Scientist: How does a binder grip a site where hydrophobic side chains are scattered across strands and loops, with polar groups between them? The target is a head-tail adaptor protein from Alphaproteobacteria.

Its sequence: MQAGKLQNRIALQRLTETVAASGAVTTTWATYAQGRAELRQAGVSEFLTAATEATTKNAVFLLRWLPGVSVADRILHDGTAWNIVAIAEIGRRRGLELRAVAA

The starting helical minibinder: SREEEIRRIMSEQREVFEEYLRTGNAFKAILKMLAIQKKYGDSLAAVRIKAPFFEKIMKYERAAQ

Predicted structure:
């Protein structure tokens, strides 16, 4: 029995300051990690439905553990940016659960 | 200045968190925190400063379970 899980390619991005030759400071979302994740769209829950935007999308991304992920980072998946709102470690450095809201 | 922007962001975030404590509406608080980030144009200050508030909100929600 060999069932392959559908795996989603994601990029983890961190807002980065760069200084142009002119001395101007700009910010960009720089990718610092790429990988595959299982995507579980949590659907509309009371935790995420009380806002004025009743259709705000949320999702849970399950991926292999890696150090240094922050709620200041975002996930880029299939052209959509997702703001990370919660991070949970699965096991001892086995995996990460990232809860996110579409930007 | 950058320090003034940080103080402004923190003041706005504090107001959102205090409203959260009064109303218990975690989702509204999260959306308002993200709106503050958008208001400041994804500035490094707005993006980095929201993390403590998100972590605190989630801690309160877990404790309420």
């Amino acid at each position: 029995m060999q069932a392959g899980k559908l795996q989603n390619r994601i990029a983890l991005q961190r807002l980065t300051e760069t200084v142009a030759a002119s001395g101007a400071v700009t910010t960009t979302w720089a990718t610092y990690a790429q990988g595959r994740a299982e995507l579980r769209q949590a659907g509309v829950s009371e935790f995420l439905t009380a806002a004025t935007e009743a259709t705000t999308k949320n999702a849970v991304f399950l991926l292999r553990w890696l150090p240094g992920v922050s709620v200041a980072d975002r996930i880029l998946h299939d052209g959509t940016a997702w703001n990370i709102v919660a991070i949970a470690e699965i096991g001892r450095r086995r995996g990460l659960e990232l809860r996110a809201v579409a930007a | 200045s950058r320090e003034e922007e940080i103080r402004r962001i923190m003041s706005e975030q504090r107001e959102v968190f205090e409203e959260y404590l009064r109303t218990g509406n975690a989702f509204k608080a999260i959306l308002k925190m993200l709106a503050i980030q958008k208001k400041y144009g994804d500035s490094l200050a707005a993006v980095r400063i929201k993390a403590p508030f998100f972590e605190k909100i989630m801690k309160y929600e877990r404790a309420a379970q």

Colleague: It needs to cover greasy patches without stranding polar groups. All structures and binding outcomes here are computed predictions, not assay measurements. Each step swaps binder residues in the template, the best design so far.

Scientist: Take Phe17→Trp and Asp42→Glu. Phe17 has no steady target contact, while loop residue Asp42 rests on the target's Trp29 and hydrogen-bonds to it.

Colleague: Predicted affinity is about the same, so the template stays. Trp17 makes no steady contact either. Glu42 loses the packing but keeps the bond, plausibly because it retains a carboxylate.

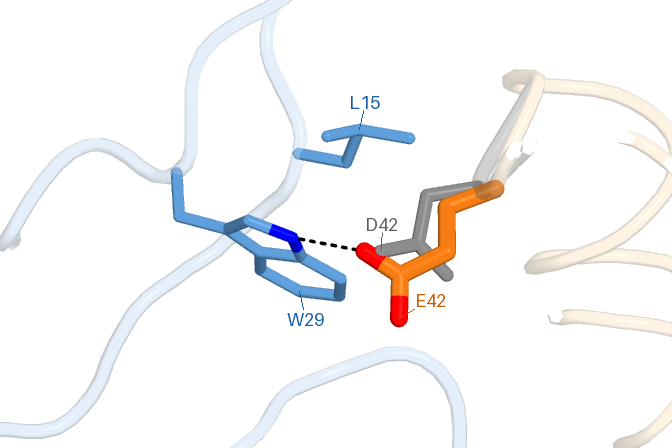
Asp42→Glu near Leu15 and Trp29, with the old side chain gray, the new one orange and target residues blue. Throughout, dashed lines are the polar contacts of just the one model drawn; some don't hold up in repeat predictions, and the text doesn't count them.

Scientist: What about Lys50→Leu and Met58→Ala in helix 3? Lys50 grazes the target's Val71 and Ala72, and Met58 lies against its Phe47.

Colleague: The pair is predicted to impair binding, and no reliable pose emerges. Alanine may leave hydrophobic surface uncovered, and leucine lacks lysine's amine.

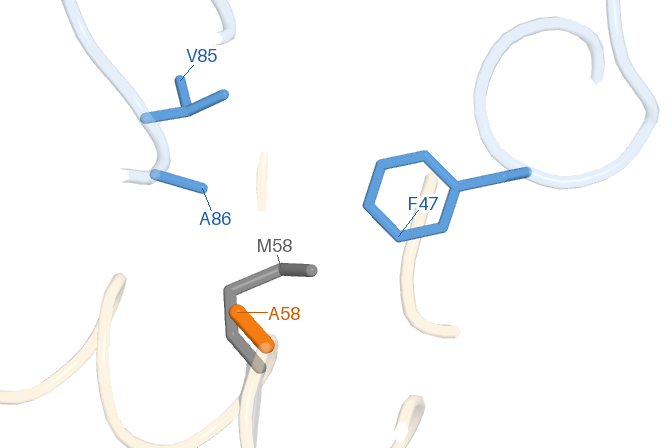
Met58→Ala overlaid on the earlier pose, with target Phe47, Val85 and Ala86.

Scientist: And Leu31→Ile with Val47→Trp? Leu31 in helix 2 touches target Thr56, and Val47 in helix 3 nestles among target Leu15, Trp29 and Ala72.

Colleague: Predicted affinity is lower, with the binder's placement uncertain. Tryptophan may be too large for valine's niche.

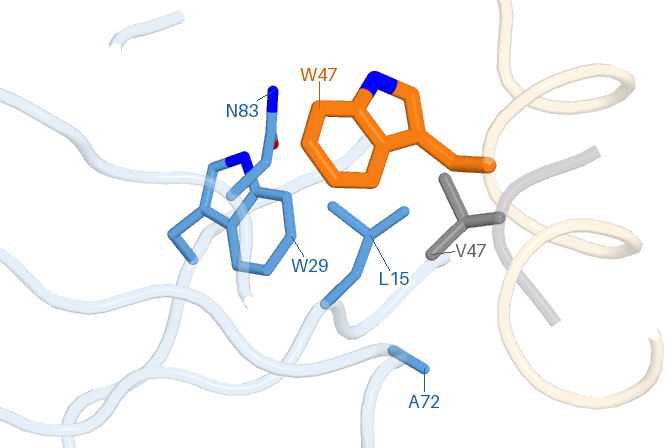
Val47→Trp with target Leu15, Trp29, Ala72 and Asn83.

Scientist: Next come Gln13→Glu and Phe54→Leu. Gln13 in helix 1 has no steady target partner, and Phe54 in helix 3 covers target Val71 and Val85.

Colleague: This step is predicted to improve binding, and both swaps enter the template. Leu54 covers the same valines, Glu13 makes no steady contact, and the binder's Lys50 gains a hydrogen bond to the backbone of target Ile84. Perhaps the smaller leucine lets the helix settle, though neither swap is isolated.

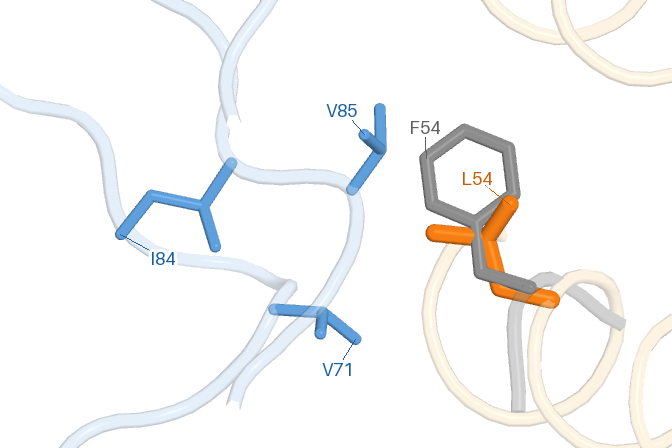
Phe54→Leu with target Val71, Ile84 and Val85.

Scientist: How do Leu34→Met and Leu44→Lys fare? Leu34 in helix 2 meets target Asn83 and Val101, and Leu44 in helix 3 meets target Leu15 and Glu17.

Colleague: Predicted affinity decreases sharply, leaving no dependable pose. Lysine could pair with the target's glutamate, but probably covers the neighbouring leucine poorly.

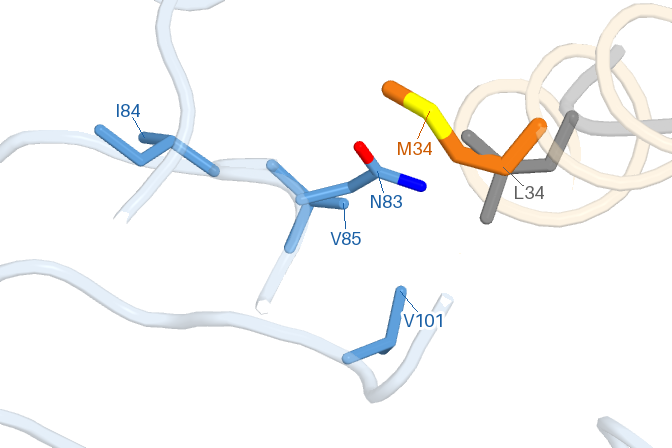
Leu34→Met with target Asn83, Ile84, Val85 and Val101.

Scientist: Consider Asp42→Ile and Lys50→Tyr. Asp42 still engages target Trp29, and Lys50 now hydrogen-bonds to the backbone of target Val71 and Ile84.

Colleague: Together they are predicted to weaken binding greatly, and the pose is unresolved. Backbone carbonyls suit a flexible amine donor, which a rigid ring probably cannot mimic.

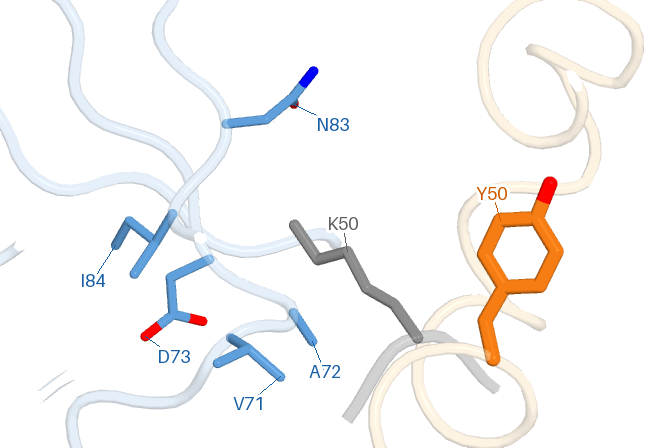
Lys50→Tyr with target Val71, Ala72 and Ile84.

Scientist: What of Phe27→Leu and Leu54→Tyr? Phe27 in helix 2 leans on target Leu48 and Ala51, and Leu54 on target Val71 and Val85.

Colleague: Predicted affinity decreases. The binder shifts, with Leu27 meeting target Phe47 and Tyr54 keeping only target Val71. Binder Leu34 leaves target Val101, and hydrogen bonds to target Asn83 and Trp29 disappear. Altered side-chain sizes seem to disturb even distant contacts.

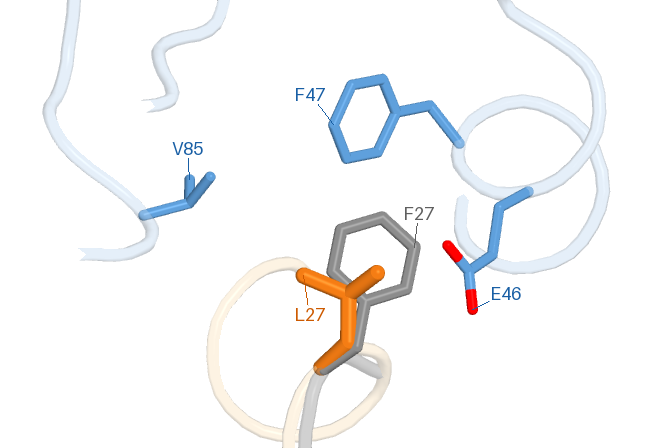
Phe27→Leu with target Glu46, Phe47 and Val85, the old binder overlaid on the new pose.

Scientist: Then Leu34→Tyr and Lys50→Phe? Leu34 sits against target Asn83 and Val101, while Lys50 bonds to the target's backbone.

Colleague: Predicted affinity is far lower, without a trustworthy pose. The rings may crowd the interface, and phenylalanine's side chain cannot donate hydrogen bonds.

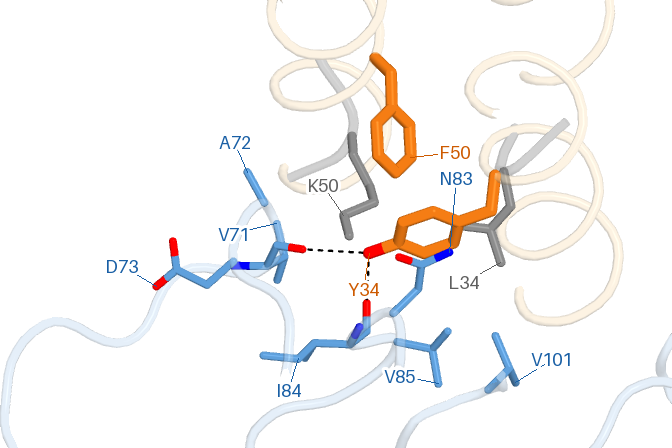
Leu34→Tyr and Lys50→Phe with target Val71, Asn83, Ile84 and Val101.

Scientist: How about Arg2→Phe and Leu54→Lys? Arg2 in helix 1 forms a salt bridge with target Glu17, and Leu54 covers the target's valines.

Colleague: This is predicted to be very harmful, and no clear docking remains. The swaps remove the bridging charge and probably put another against hydrophobic surface.

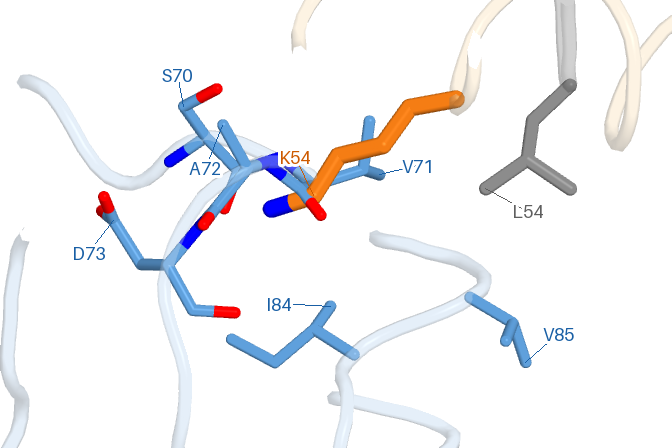
Leu54→Lys overlaid on the earlier pose, with target Val71, Ile84 and Val85.

Scientist: And Leu44→Ser with Lys50→Met? Leu44 touches target Leu15 and Glu17, and Lys50 reaches the target's backbone.

Colleague: They are predicted to impair binding severely, with the pose uncertain. Serine likely covers too little, while methionine offers much of lysine's reach without its amine.

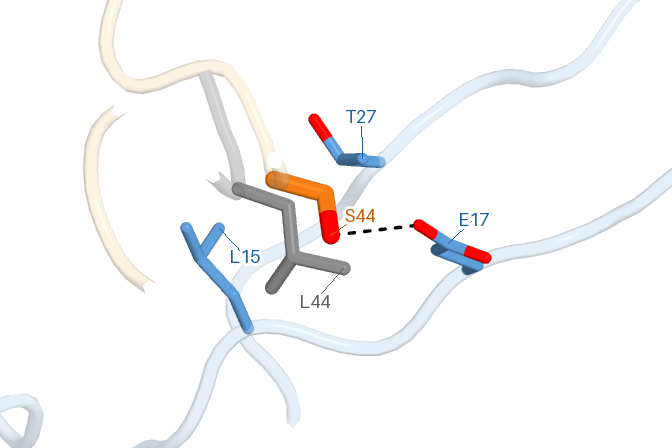
Leu44→Ser with target Leu15, Glu17 and Thr27.

Scientist: Take Phe27→Asp and Ser43→Arg. Phe27 contacts target Leu48 and Ala51, and loop residue Ser43 just brushes target Leu15.

Colleague: Predicted affinity is much lower, and the binder cannot be placed reliably. Burying aspartate against nonpolar residues is probably costly, though arginine may contribute.

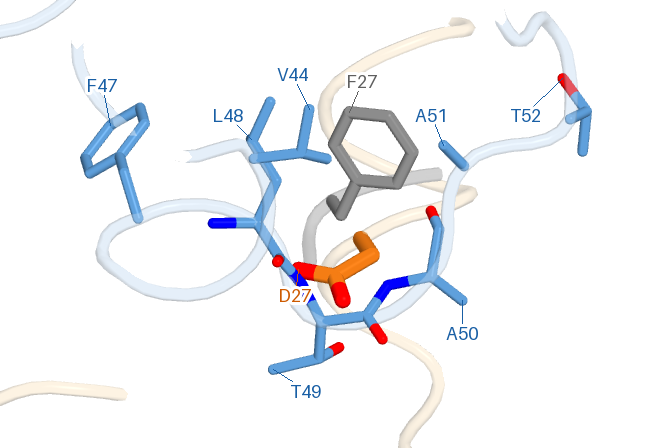
Phe27→Asp overlaid on the earlier pose, with target Phe47, Leu48 and Ala51.

Scientist: What about Gln37→Tyr and Lys50→Tyr? Gln37 in helix 2 hydrogen-bonds to target Asn83, and Lys50 to the target's backbone.

Colleague: The step is predicted to weaken binding greatly, giving no settled pose. Tyrosine can hydrogen-bond, but its bulk may put the hydroxyl in unsuitable places.

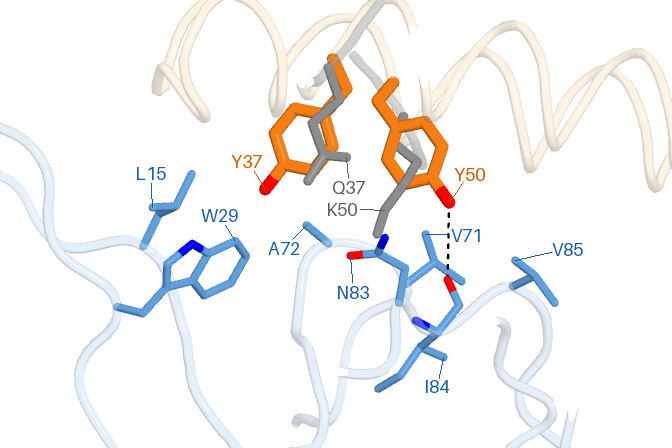
Gln37→Tyr and Lys50→Tyr with target Val71, Asn83 and Ile84.

Scientist: Suppose Gln37→Tyr comes with Ile30→Trp. Gln37 bonds to target Asn83, and Ile30, also in helix 2, touches target Phe47.

Colleague: Predicted affinity decreases steeply, and the new contacts are unclear. Two bulky rings may hold this helix off the target.

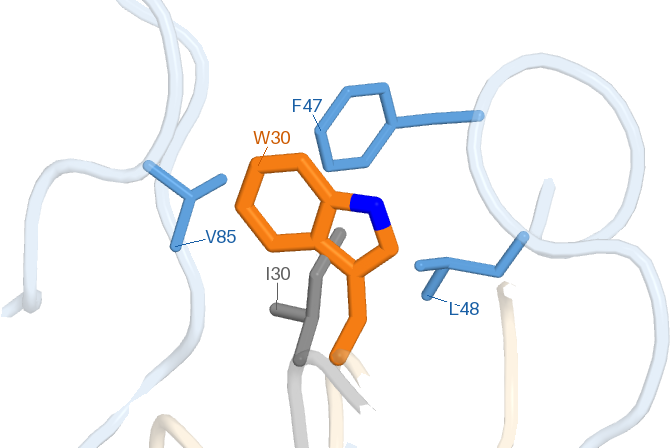
Ile30→Trp overlaid on the earlier pose, with target Phe47, Leu48 and Val85.

Scientist: Now Asp42→Met and Val47→Leu? Both old residues touch the target's Trp29, and Val47 also meets its Leu15 and Ala72.

Colleague: The combination is predicted to be very harmful, with no reliable placement. Even leucine may overfill the niche, although the lost carboxylate could matter too.

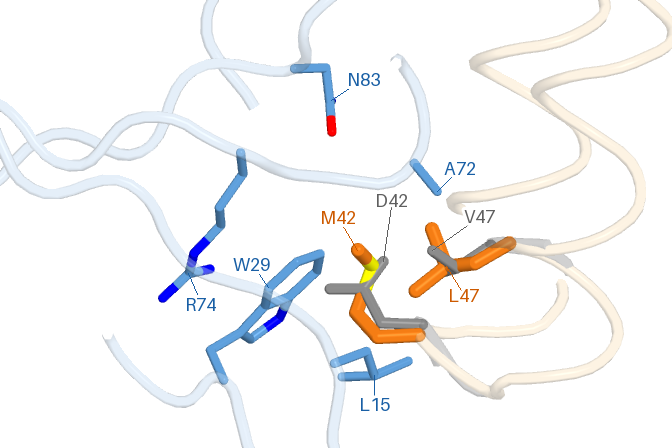
Asp42→Met and Val47→Leu with target Leu15, Trp29 and Ala72.

Scientist: And Ile30→Trp with Lys50→Ile, replacing the residues against the target's Phe47 and its backbone?

Colleague: Predicted affinity is far lower, and the pose is undefined. Crowding and lost hydrogen bonds are both plausible causes.

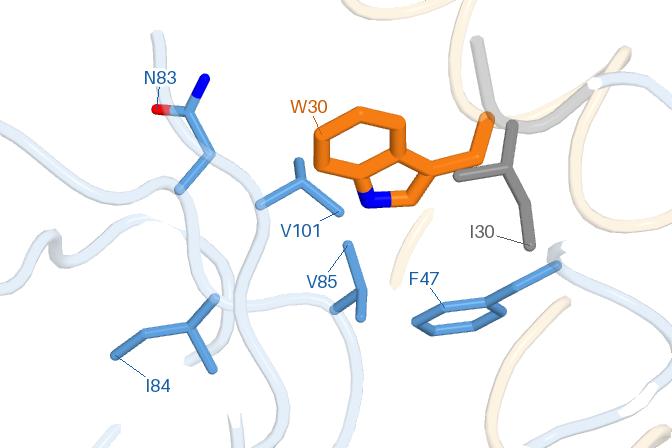
Ile30→Trp with target Phe47, Val85 and Val101.

Scientist: What about Ile30→Val with Lys50→Ile, starting from those same contacts?

Colleague: That is predicted to impair binding. In a shifted pose, Val30 meets target Val85, Ile50 has no steady contact, and binder Met58 reaches target Ala86. Binder Gln37 loses its bond to target Asn83, and binder Asp42 leaves target Trp29. The setback is milder than with tryptophan at 30, the only difference, suggesting that excess bulk fits badly there.

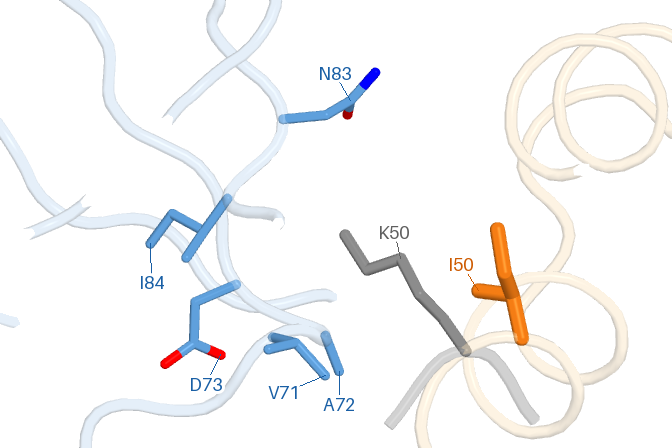
Lys50→Ile with target Val71, Ala72 and Ile84.

Scientist: Consider Phe27→Ile and Leu31→Gln. Phe27 rests on target Leu48 and Ala51, and Leu31 on target Thr56.

Colleague: These are predicted to weaken binding, leaving the pose in doubt. A smaller side chain and a more polar one may cover these target loops less well.

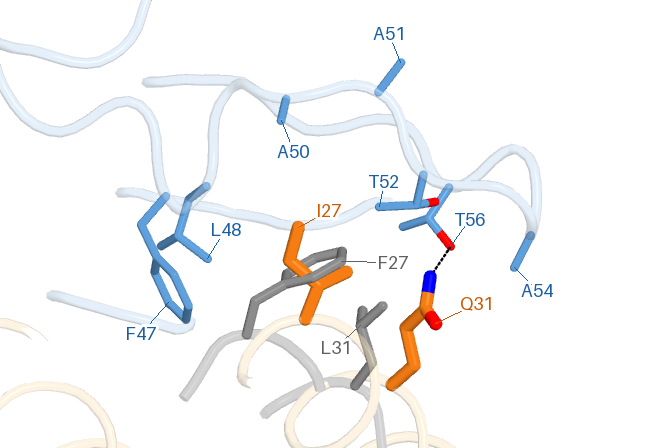
Phe27→Ile and Leu31→Gln with target Leu48, Ala51 and Thr56.

Scientist: How do Asn25→Lys in a loop and Lys59→Glu in helix 3 fare? Neither old residue steadily touches the target.

Colleague: Predicted affinity is far higher, and both swaps join the template. Neither new residue makes steady contact. Binder Met58 gains packing against target Ala86, while binder Asp42 and Lys50 lose their hydrogen bonds to target Trp29 and Ile84, respectively. These contacts do not explain the gain.

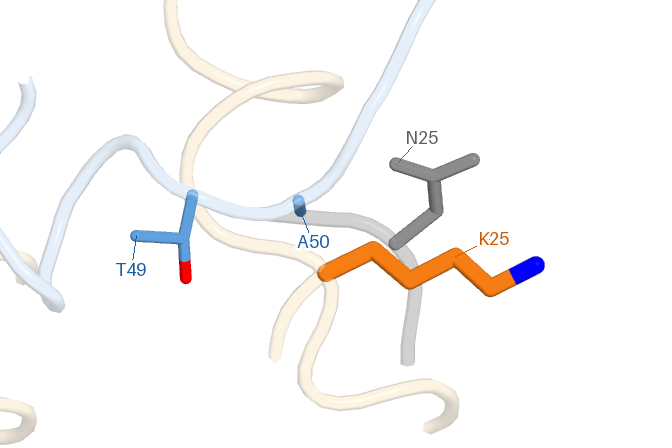
Asn25→Lys with target Thr49 and Ala50.

Scientist: Which design is best overall?

Colleague: The one carrying Gln13→Glu, Asn25→Lys, Phe54→Leu and Lys59→Glu, with predicted affinity far above the start and a confidently modelled interface.

Its sequence: SREEEIRRIMSEEREVFEEYLRTGKAFKAILKMLAIQKKYGDSLAAVRIKAPFLEKIMEYERAAQ

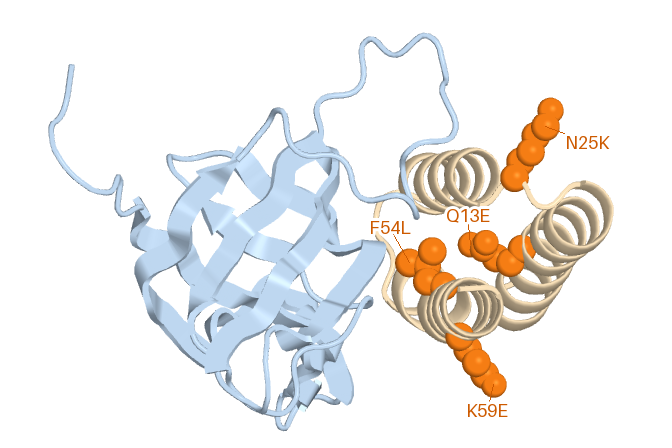
The final complex, with the target pale blue, the binder pale orange and side chains that differ from the start as orange spheres.

Scientist: So what does this target want from a binder?

Colleague: The predictions favor closely fitted hydrophobic side chains on two helices. On helix 2, binder Phe27 covers target Leu48, Ile30 covers target Phe47 and Val85, and Leu34 covers target Asn83, Val85 and Val101. On helix 3, binder Leu44 and compact Val47 cover the patch around target Leu15, while binder Ala51, Leu54 and Met58 cover target Val71, Ala72 and Ala86 between them.

They also favor flexible hydrogen-bond donors: binder Gln37 for target Asn83, and binder Lys50 for the backbone of target Val71. Positions outside the contact surface deserve attention too. Because swaps come in pairs, individual preferences remain inferences, but the predictions argue against replacing the binder's Lys50, adding bulk at its positions 30, 34, 37 or 47, or putting polar or charged groups at 27, 44 or 54.